The target is a dirigent protein from finger millet (Eleusine coracana subsp. coracana). Its site is an exposed strand near the start of the chain, together with neighboring loops, and a 78-residue minibinder lies against it. All structures and changes in binding described here come from calculations on predicted interfaces, with nothing measured.

Target sequence: MAYYAIAPLLCMLVQRELYMHLYMHQIVTEPNLNQGGVVGPPNPNGFGSTFVTNWLLANGPDPNATLIGRAEGILMKTSQANLDHWYSSMNFVFKDTRFSGSTLKVMGSVPQNGEMSIIGGTGQFVMAQGVVEHTIFNQDGHSRIYELNVHAFYTPMASSMVSDLLYT

Starting binder: MERIIITLILDGELGVTKVIARLDFEDGIASLDIVYTDNDGDEHDFSAEFPLSDISPSDDDETLAEFILETLEEYLAQ

Here is the predicted structure of the unmutated complex.
């Protein structure tokens, strides 16, 4: 190097990558029912049945696990076949973490093991993209617990902070 | 658990320096790739690893950039 001191900063680009391991609790009967039917027409195989969700996001699969947030959104039966296959579009709303008040926008299919897409975010997760892998951890007539691996990429509005530094 | 990739473009008297820092908070390592142009116009690159200290993924981008710059300054002063 021809010089010791770090030269003035011209540009800063930041990509943040987040991994979270969560459990999503779908409770379909009392107690603690956390979804509600809003459309339930008598179509064959339940086609068109629609629920709103307020599912728990927690750090573990047990009922007393620590709250991380909520999966708030819609769940819609879009298969005309006799398949347990539902379209979901949910806000992962974070609470009681360093991401409190921020959301990930998650869209995909449940309950079969697979992936949902992170299609955006708010707050700290502006411009988020990524994937939520889900597998059924446990299910019965009362609940379905999904094990989630969240892998998000997001880019904060760093350009405005760099611009402020350059013009102070 | 987070990983952060920060690219810094620095304007020095002898030319532009590019720093790519990969901050791995699981392993506690900062991996830096530095590319600079010498007086003859030739590009050179150089890589180094450093322990992460006194920063976390919750720190803002400016704080993380300051860590990278301070770490690089200390290394280059040796």
């Amino acid at each position: 190097m021809a010089y010791y001191a770090i030269a003035p900063l011209l540009c800063m680009l930041v990509q943040r990558e987040l991994y979270m391991h969560l459990y999503m609790h779908q409770i379909v009967t009392e107690p603690n029912l956390n979804q509600g039917g809003v459309v339930g027409p008598p179509n064959p195989n339940g086609f068109g049945s629609t629920f709103v969700t307020n599912w728990l996001l927690a750090n573990g699969p047990d009922p007393n696990a620590t709250l991380i947030g909520r999966a708030e959104g819609i769940l819609m039966k879009t298969s005309q076949a006799n398949l347990d296959h539902w379209y979901s579009s949910m806000n992962f709303v974070f609470k009681d973490t360093r991401f409190s008040g921020s959301t990930l926008k998650v869209m995909g299919s449940v309950p079969q093991n697979g992936e949902m897409s992170i299609i955006g975010g708010t707050g700290q997760f502006v411009m988020a993209q990524g994937v939520v892998e889900h597998t059924i951890f446990n299910q019965d007539g009362h609940s379905r617990i999904y094990e989630l691996n969240v892998h998000a990429f997001y880019t904060p509005m760093a350009s405005s902070m760099v611009s402020d530094l350059l013009y102070t | 658990m987070e990983r952060i990739i920060i690219t810094l473009i620095l304007d020095g008297e002898l030319g532009v320096t590019k720093v790519i820092a990969r901050l791995d908070f699981e392993d506690g390592i900062a991996s830096l790739d530095i590319v600079y142009t010498d007086n003859d116009g030739d590009e050179h690159d150089f890589s180094a690893e450093f322990p992460l200290s006194d920063i976390s993924p919750s720190d803002d981008d400016e704080t993380l950039a300051e860590f990278i710059l301070e770490t690089l300054e200390e290394y280059l002063a040796q």

The binder's first strand pairs with the target through backbone hydrogen bonds, running from target Tyr19 back to Pro8. Binder Glu2 and Asp61 form salt bridges with target Arg98 and Arg16, respectively. Substitutions always refer to the binder, and each variant is compared with the running best, initially the starting design.

The first variant combines Thr7Ile and Asp11Asn. Thr7 pairs with target Leu13, while Asp11 makes a backbone bond to target Pro8 and rests against Leu10. The pair is predicted to be very damaging. No reliable pose emerges, so the cause cannot be traced.

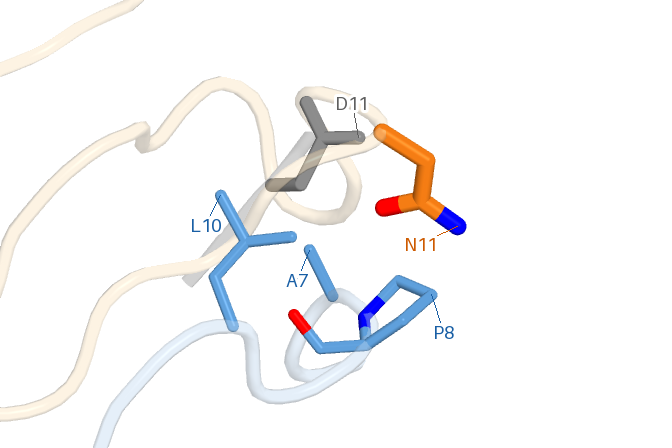
Asp11Asn overlaid on the earlier pose near target Pro8 and Leu10, with the old side chain gray, the new one orange and the target blue. Dashes in these pictures mark polar contacts in a single prediction; only those that persist from model to model count as bonds in the text.

Arg3Glu, Leu10Gly and Asp59Glu come next. Arg3 pairs with target Glu17, binder Leu10 lies against target Ile6 and Leu9, and Asp59's backbone bonds to target Arg16. The calculation strongly disfavors the set and cannot place the binder with confidence. Glycine may cost both hydrophobic contact and strand stability.

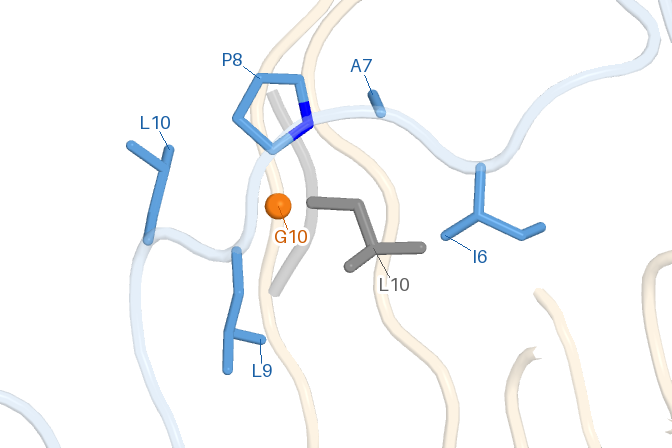
Leu10Gly overlaid on the earlier pose near target Ile6 and Leu9.

Glu2Tyr replaces a residue touching target Leu18, Arg98 and Tyr154, while Leu64Gln and Leu69Tyr replace helix residues grazing target Arg16 and Ile6. Together they are expected to hurt badly. The pose is uncertain; tyrosine cannot keep the Arg98 salt bridge, though the helix changes could also disturb the fold.

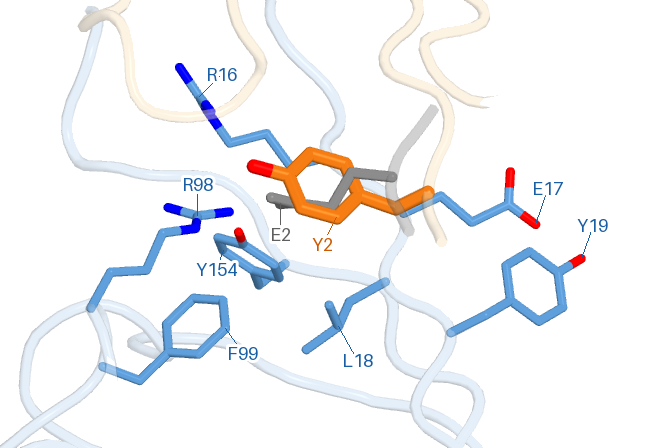
Glu2Tyr overlaid on the earlier pose near target Leu18, Arg98 and Tyr154.

Ile6Val shortens a side chain resting on target Val14, and Ala77Val alters a helix position with no lasting target contact. This variant is predicted to be advantageous and becomes the running best. Val6 still meets Val14, binder Asp11 now nestles against target Pro8, and Glu2 loses its bond to target Tyr154. These shifts do not clearly explain the gain.

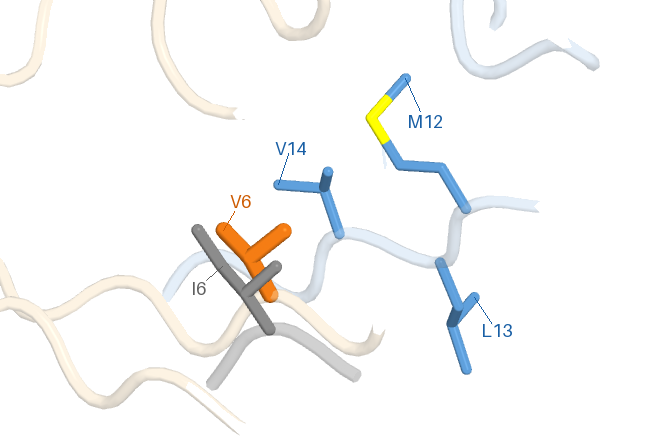
Ile6Val beside target Met12, Leu13 and Val14.

Thr7Ile and Asp11Asn return on this background, where the old residues bond to target Leu13 and Pro8. The pair is strongly disfavored by the calculation, again without a dependable pose.

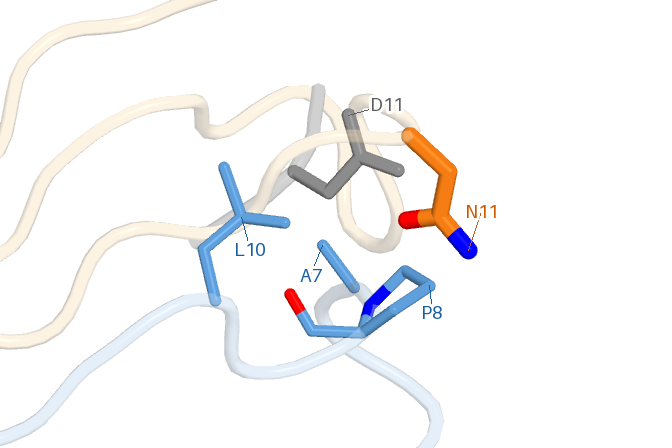
Asp11Asn overlaid on the earlier pose near target Ala7, Pro8 and Leu10.

Another variant joins Val6Ile, Asp11Asn and Leu64Ile. Val6 sits on target Val14, Asp11 on Pro8 and Leu10, and Leu64 brushes Val14 and Arg16. The combination is predicted to be tolerated, with no clear gain, and is not kept. Ile6 reaches target Met12 as well, perhaps offsetting Asn11's reduced packing on Pro8.

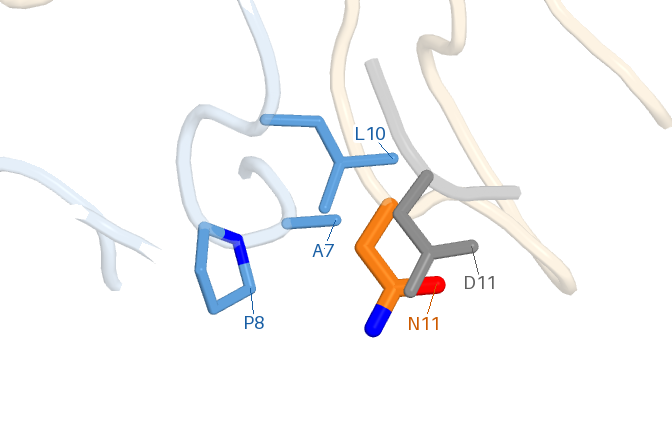
Asp11Asn beside target Pro8 and Leu10.

Asp11Asn and Leu64Ile are then tried with Val6 retained, replacing the same residues near target Pro8 and Arg16. They are expected to hurt considerably. Binder Ala65 gains contact with target Met12, but Asp61 loses it, and Ile9 no longer packs against target Leu10. Only position 6 differs from the previous variant, suggesting that isoleucine there cushions this pair.

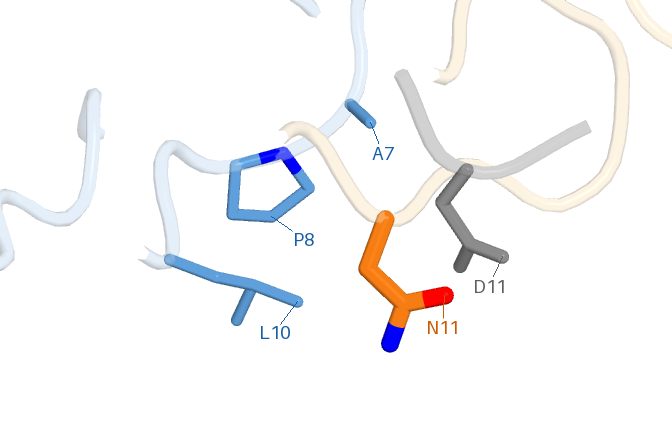
Asp11Asn with target Ala7, Pro8 and Leu10.

Thr7Ile, at the residue paired with target Leu13, is combined with Val77Ala, away from the interface. The calculation strongly disfavors this variant and finds no trustworthy pose. Thr7Ile is the likelier cause, since Ala77 is compatible with the starting pose, though the contacts offer no mechanism.

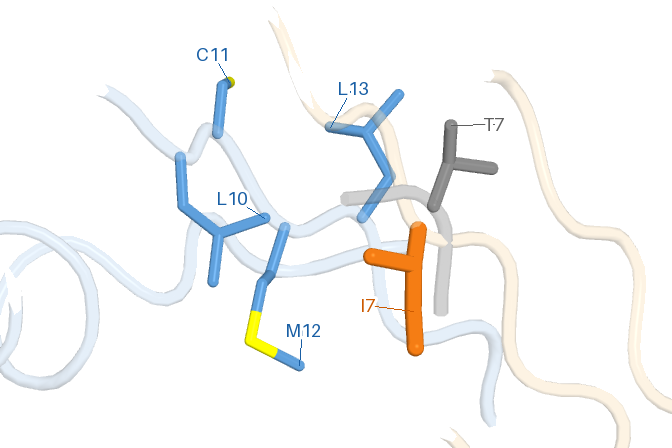
Thr7Ile near target Cys11, Met12 and Leu13.

Asp11Asn, beside target Pro8 and Leu10, is paired with Leu23Ile in the second strand, which has no stable target contact. The result is predicted to be severely damaging. The binder's placement is uncertain, and the two effects cannot be separated.

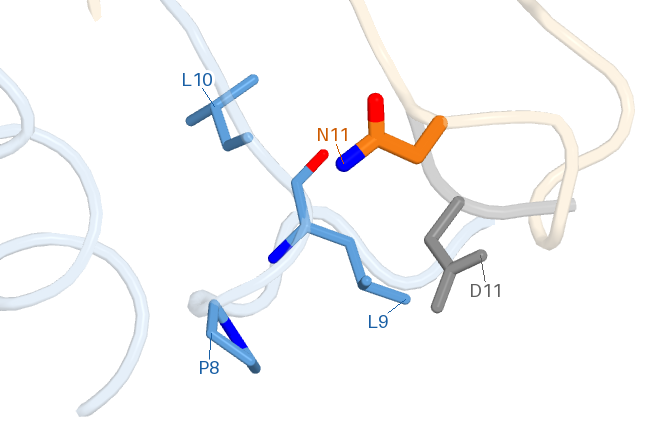
Asp11Asn near target Pro8, Leu9 and Leu10.

Ser58Asp changes a loop residue lying against target Arg98, and Leu64Tyr enlarges one skimming Val14 and Arg16. The pair is expected to hurt. Asp58 makes no steady contact, and target Arg16 loses its bonds to binder Asp59 and Asp61. Those losses may outweigh the gains, which include an Arg3 salt bridge to target Glu17 and Glu2's restored bond to Tyr154.

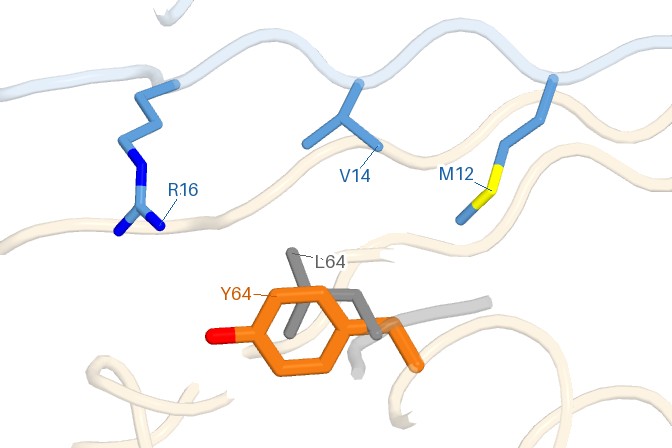
Leu64Tyr beside target Met12, Val14 and Arg16.

Asp11Asn now accompanies Glu62Ile and Glu73Leu. Asp11 contacts target Pro8 and Leu10, Glu62 lightly touches Met12 and Leu165, and Glu73 rests on Ile6. The calculation rates this about level, so the running best stands. Asn11 keeps the old contacts and Leu73 meets target Tyr4 instead of Ile6, apparently an even trade overall.

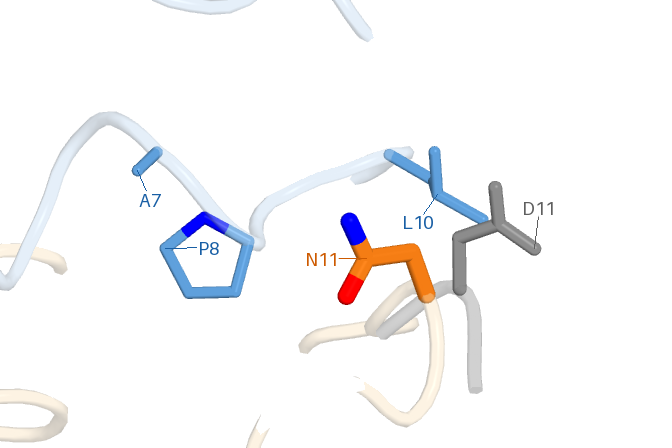
Asp11Asn next to target Ala7, Pro8 and Leu10.

Leu8Phe enlarges a strand residue set against target Leu9 and Met12, and Glu62Pro replaces a helix residue at the rim near Met12. They are predicted to be highly damaging. The pose shifts: Phe8 keeps only Met12, Pro62 meets target Met161, and packing by binder Asp11, Ser58 and Asp61 is reduced. The ring may be too bulky, or proline may distort the helix.

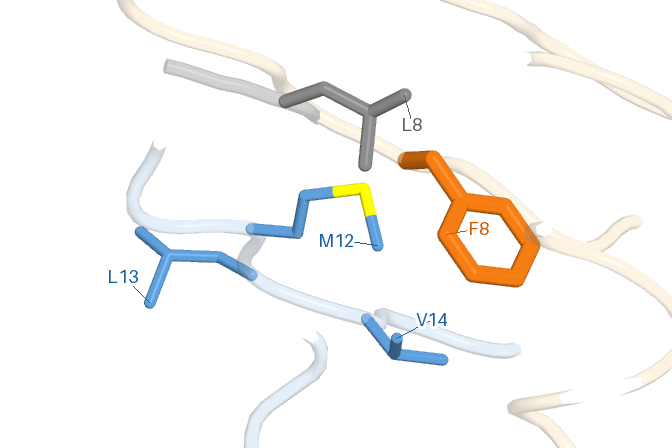
Leu8Phe near target Met12 and Val14, with the old binder laid onto the new pose.

Asp59Glu lengthens a loop residue whose backbone bonds to target Arg16, and Leu69Ile reshapes one now touching Tyr4. The calculation strongly disfavors them. The Arg16 bond survives and binder Leu10 gains target Ala7, but Ile69 only grazes Ile6 and Asp11 packs less on Pro8. A poorer fit against the target's opening loop may be responsible.

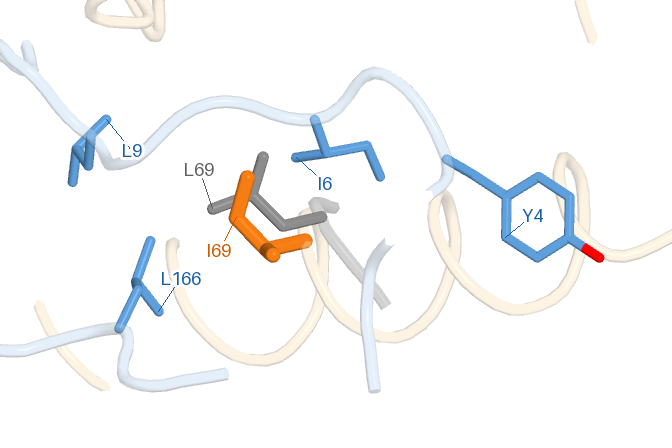
Leu69Ile near target Tyr4, Ile6 and Leu9.

Arg3Glu and Thr7Lys alter strand residues paired with target Glu17 and Leu13. They are expected to hurt greatly. Both backbone pairings persist, but Glu3 puts a negative charge close to Glu17, and binder Ser58 leaves target Arg98. Repulsion is a plausible cause, although Lys7 may contribute.

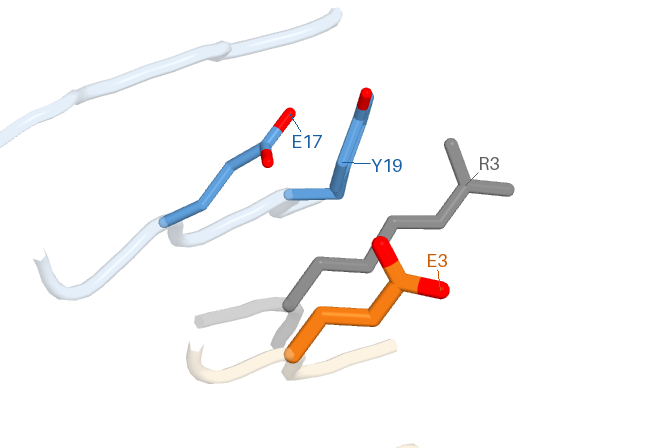
Arg3Glu beside target Glu17 and Tyr19.

Glu2Asp shortens the residue touching target Leu18 and Arg98, while Ala65Tyr enlarges one just reaching Met12. This is predicted to be very damaging, with no convincing pose. Aspartate may fall short of Arg98, or tyrosine may crowd Met12.

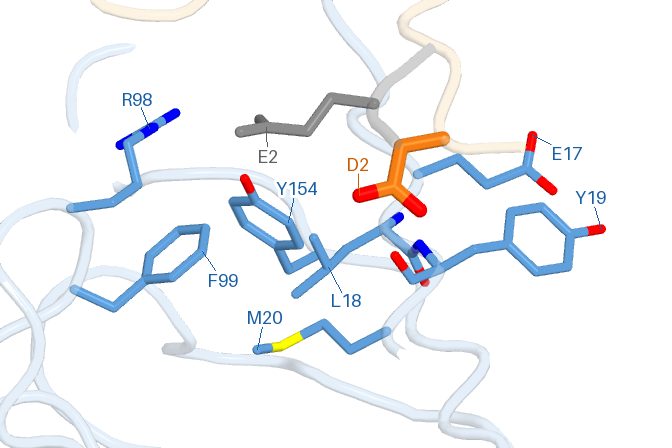
Glu2Asp overlaid on the earlier pose near target Leu18, Arg98 and Tyr154.

Ile5Thr, Gly12Ala and Glu62His follow. Ile5 pairs with target Gln15, Gly12 has no regular contact, and Glu62 skims Met12 and Leu165. The set is favored by the calculation and becomes the running best. Thr5 keeps the pairing, Ala12 brushes target Ala7, His62 makes no steady contact, and Glu2 regains its bond to target Tyr154. Threonine may suit polar Gln15 and alanine may stiffen the loop, but neither is tested alone.

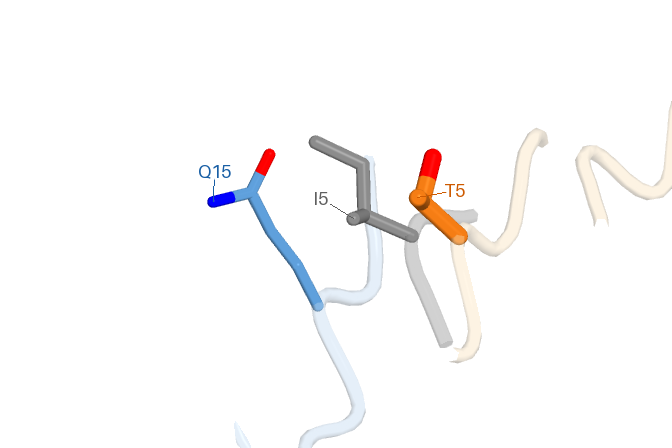
Ile5Thr beside target Gln15.

Thr5Ile and Asp11Asn change residues whose backbones bond to target Gln15 and Pro8. The pair is expected to hurt substantially. Both bonds remain and His62 gains target Leu165, but the Glu2 bond to Tyr154 and Asp61's packing on Met12 disappear. This is consistent with a benefit from Thr5, though Asn11 confounds the comparison.

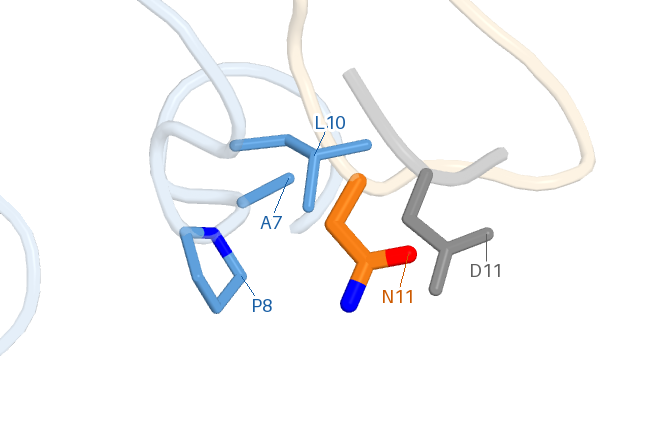
Asp11Asn alongside target Pro8 and Leu10.

Ile4Ala, Leu8Asp and Ala12Ile replace residues lying against target Arg16, against Leu9 and Met12, and just beside Ala7, respectively. The calculation strongly disfavors them, and no reliable pose remains. Removing hydrophobic strand side chains and putting a charge into a greasy patch probably both contribute.

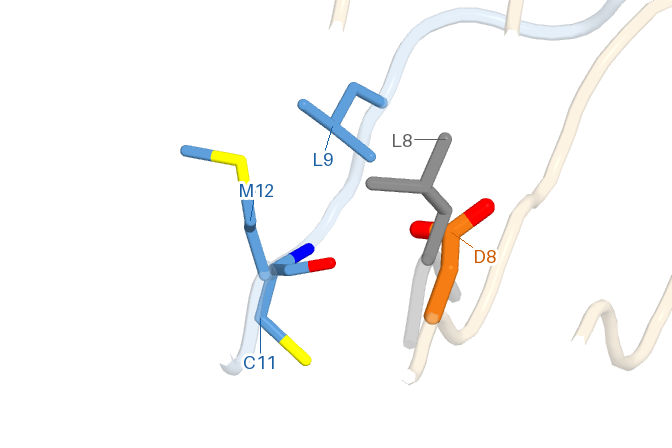
Leu8Asp overlaid on the earlier pose near target Leu9, Cys11 and Met12.

The best design overall carries Ile5Thr, Ile6Val, Gly12Ala, Glu62His and Ala77Val. It is predicted to bind far better than the start, with a confidently modelled interface.

Final binder: MERITVTLILDAELGVTKVIARLDFEDGIASLDIVYTDNDGDEHDFSAEFPLSDISPSDDDHTLAEFILETLEEYLVQ

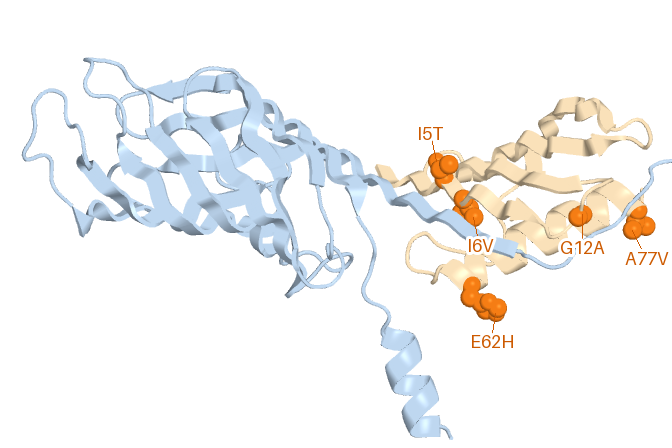
The final complex, with the target pale blue, the binder pale orange and side chains that differ from the start as orange spheres.

For this target, the predictions favor a binder strand paired along Pro8 to Tyr19. Aliphatic side chains at binder positions 4, 6, 8, 9 and 10 cover target Arg16 and the hydrophobic stretch from Leu9 to Val14, while helix residues 72, 73 and 76 meet target Ile6 and Tyr4. The favored design has Glu2 reaching target Arg98 and Tyr154, Asp61 and the nearby loop backbone holding Arg16, and threonine at positions 5 and 7. Aspartate is the safer choice at 11, where asparagine is tolerated only in some combinations.

The calculations argue against an acid facing target Glu17, a charge or ring at binder position 8, glycine at 10, isoleucine or lysine at 7, replacing Glu2, and tyrosine at 64, 65 or 69. Each of these preferences is inferred from variants carrying several substitutions.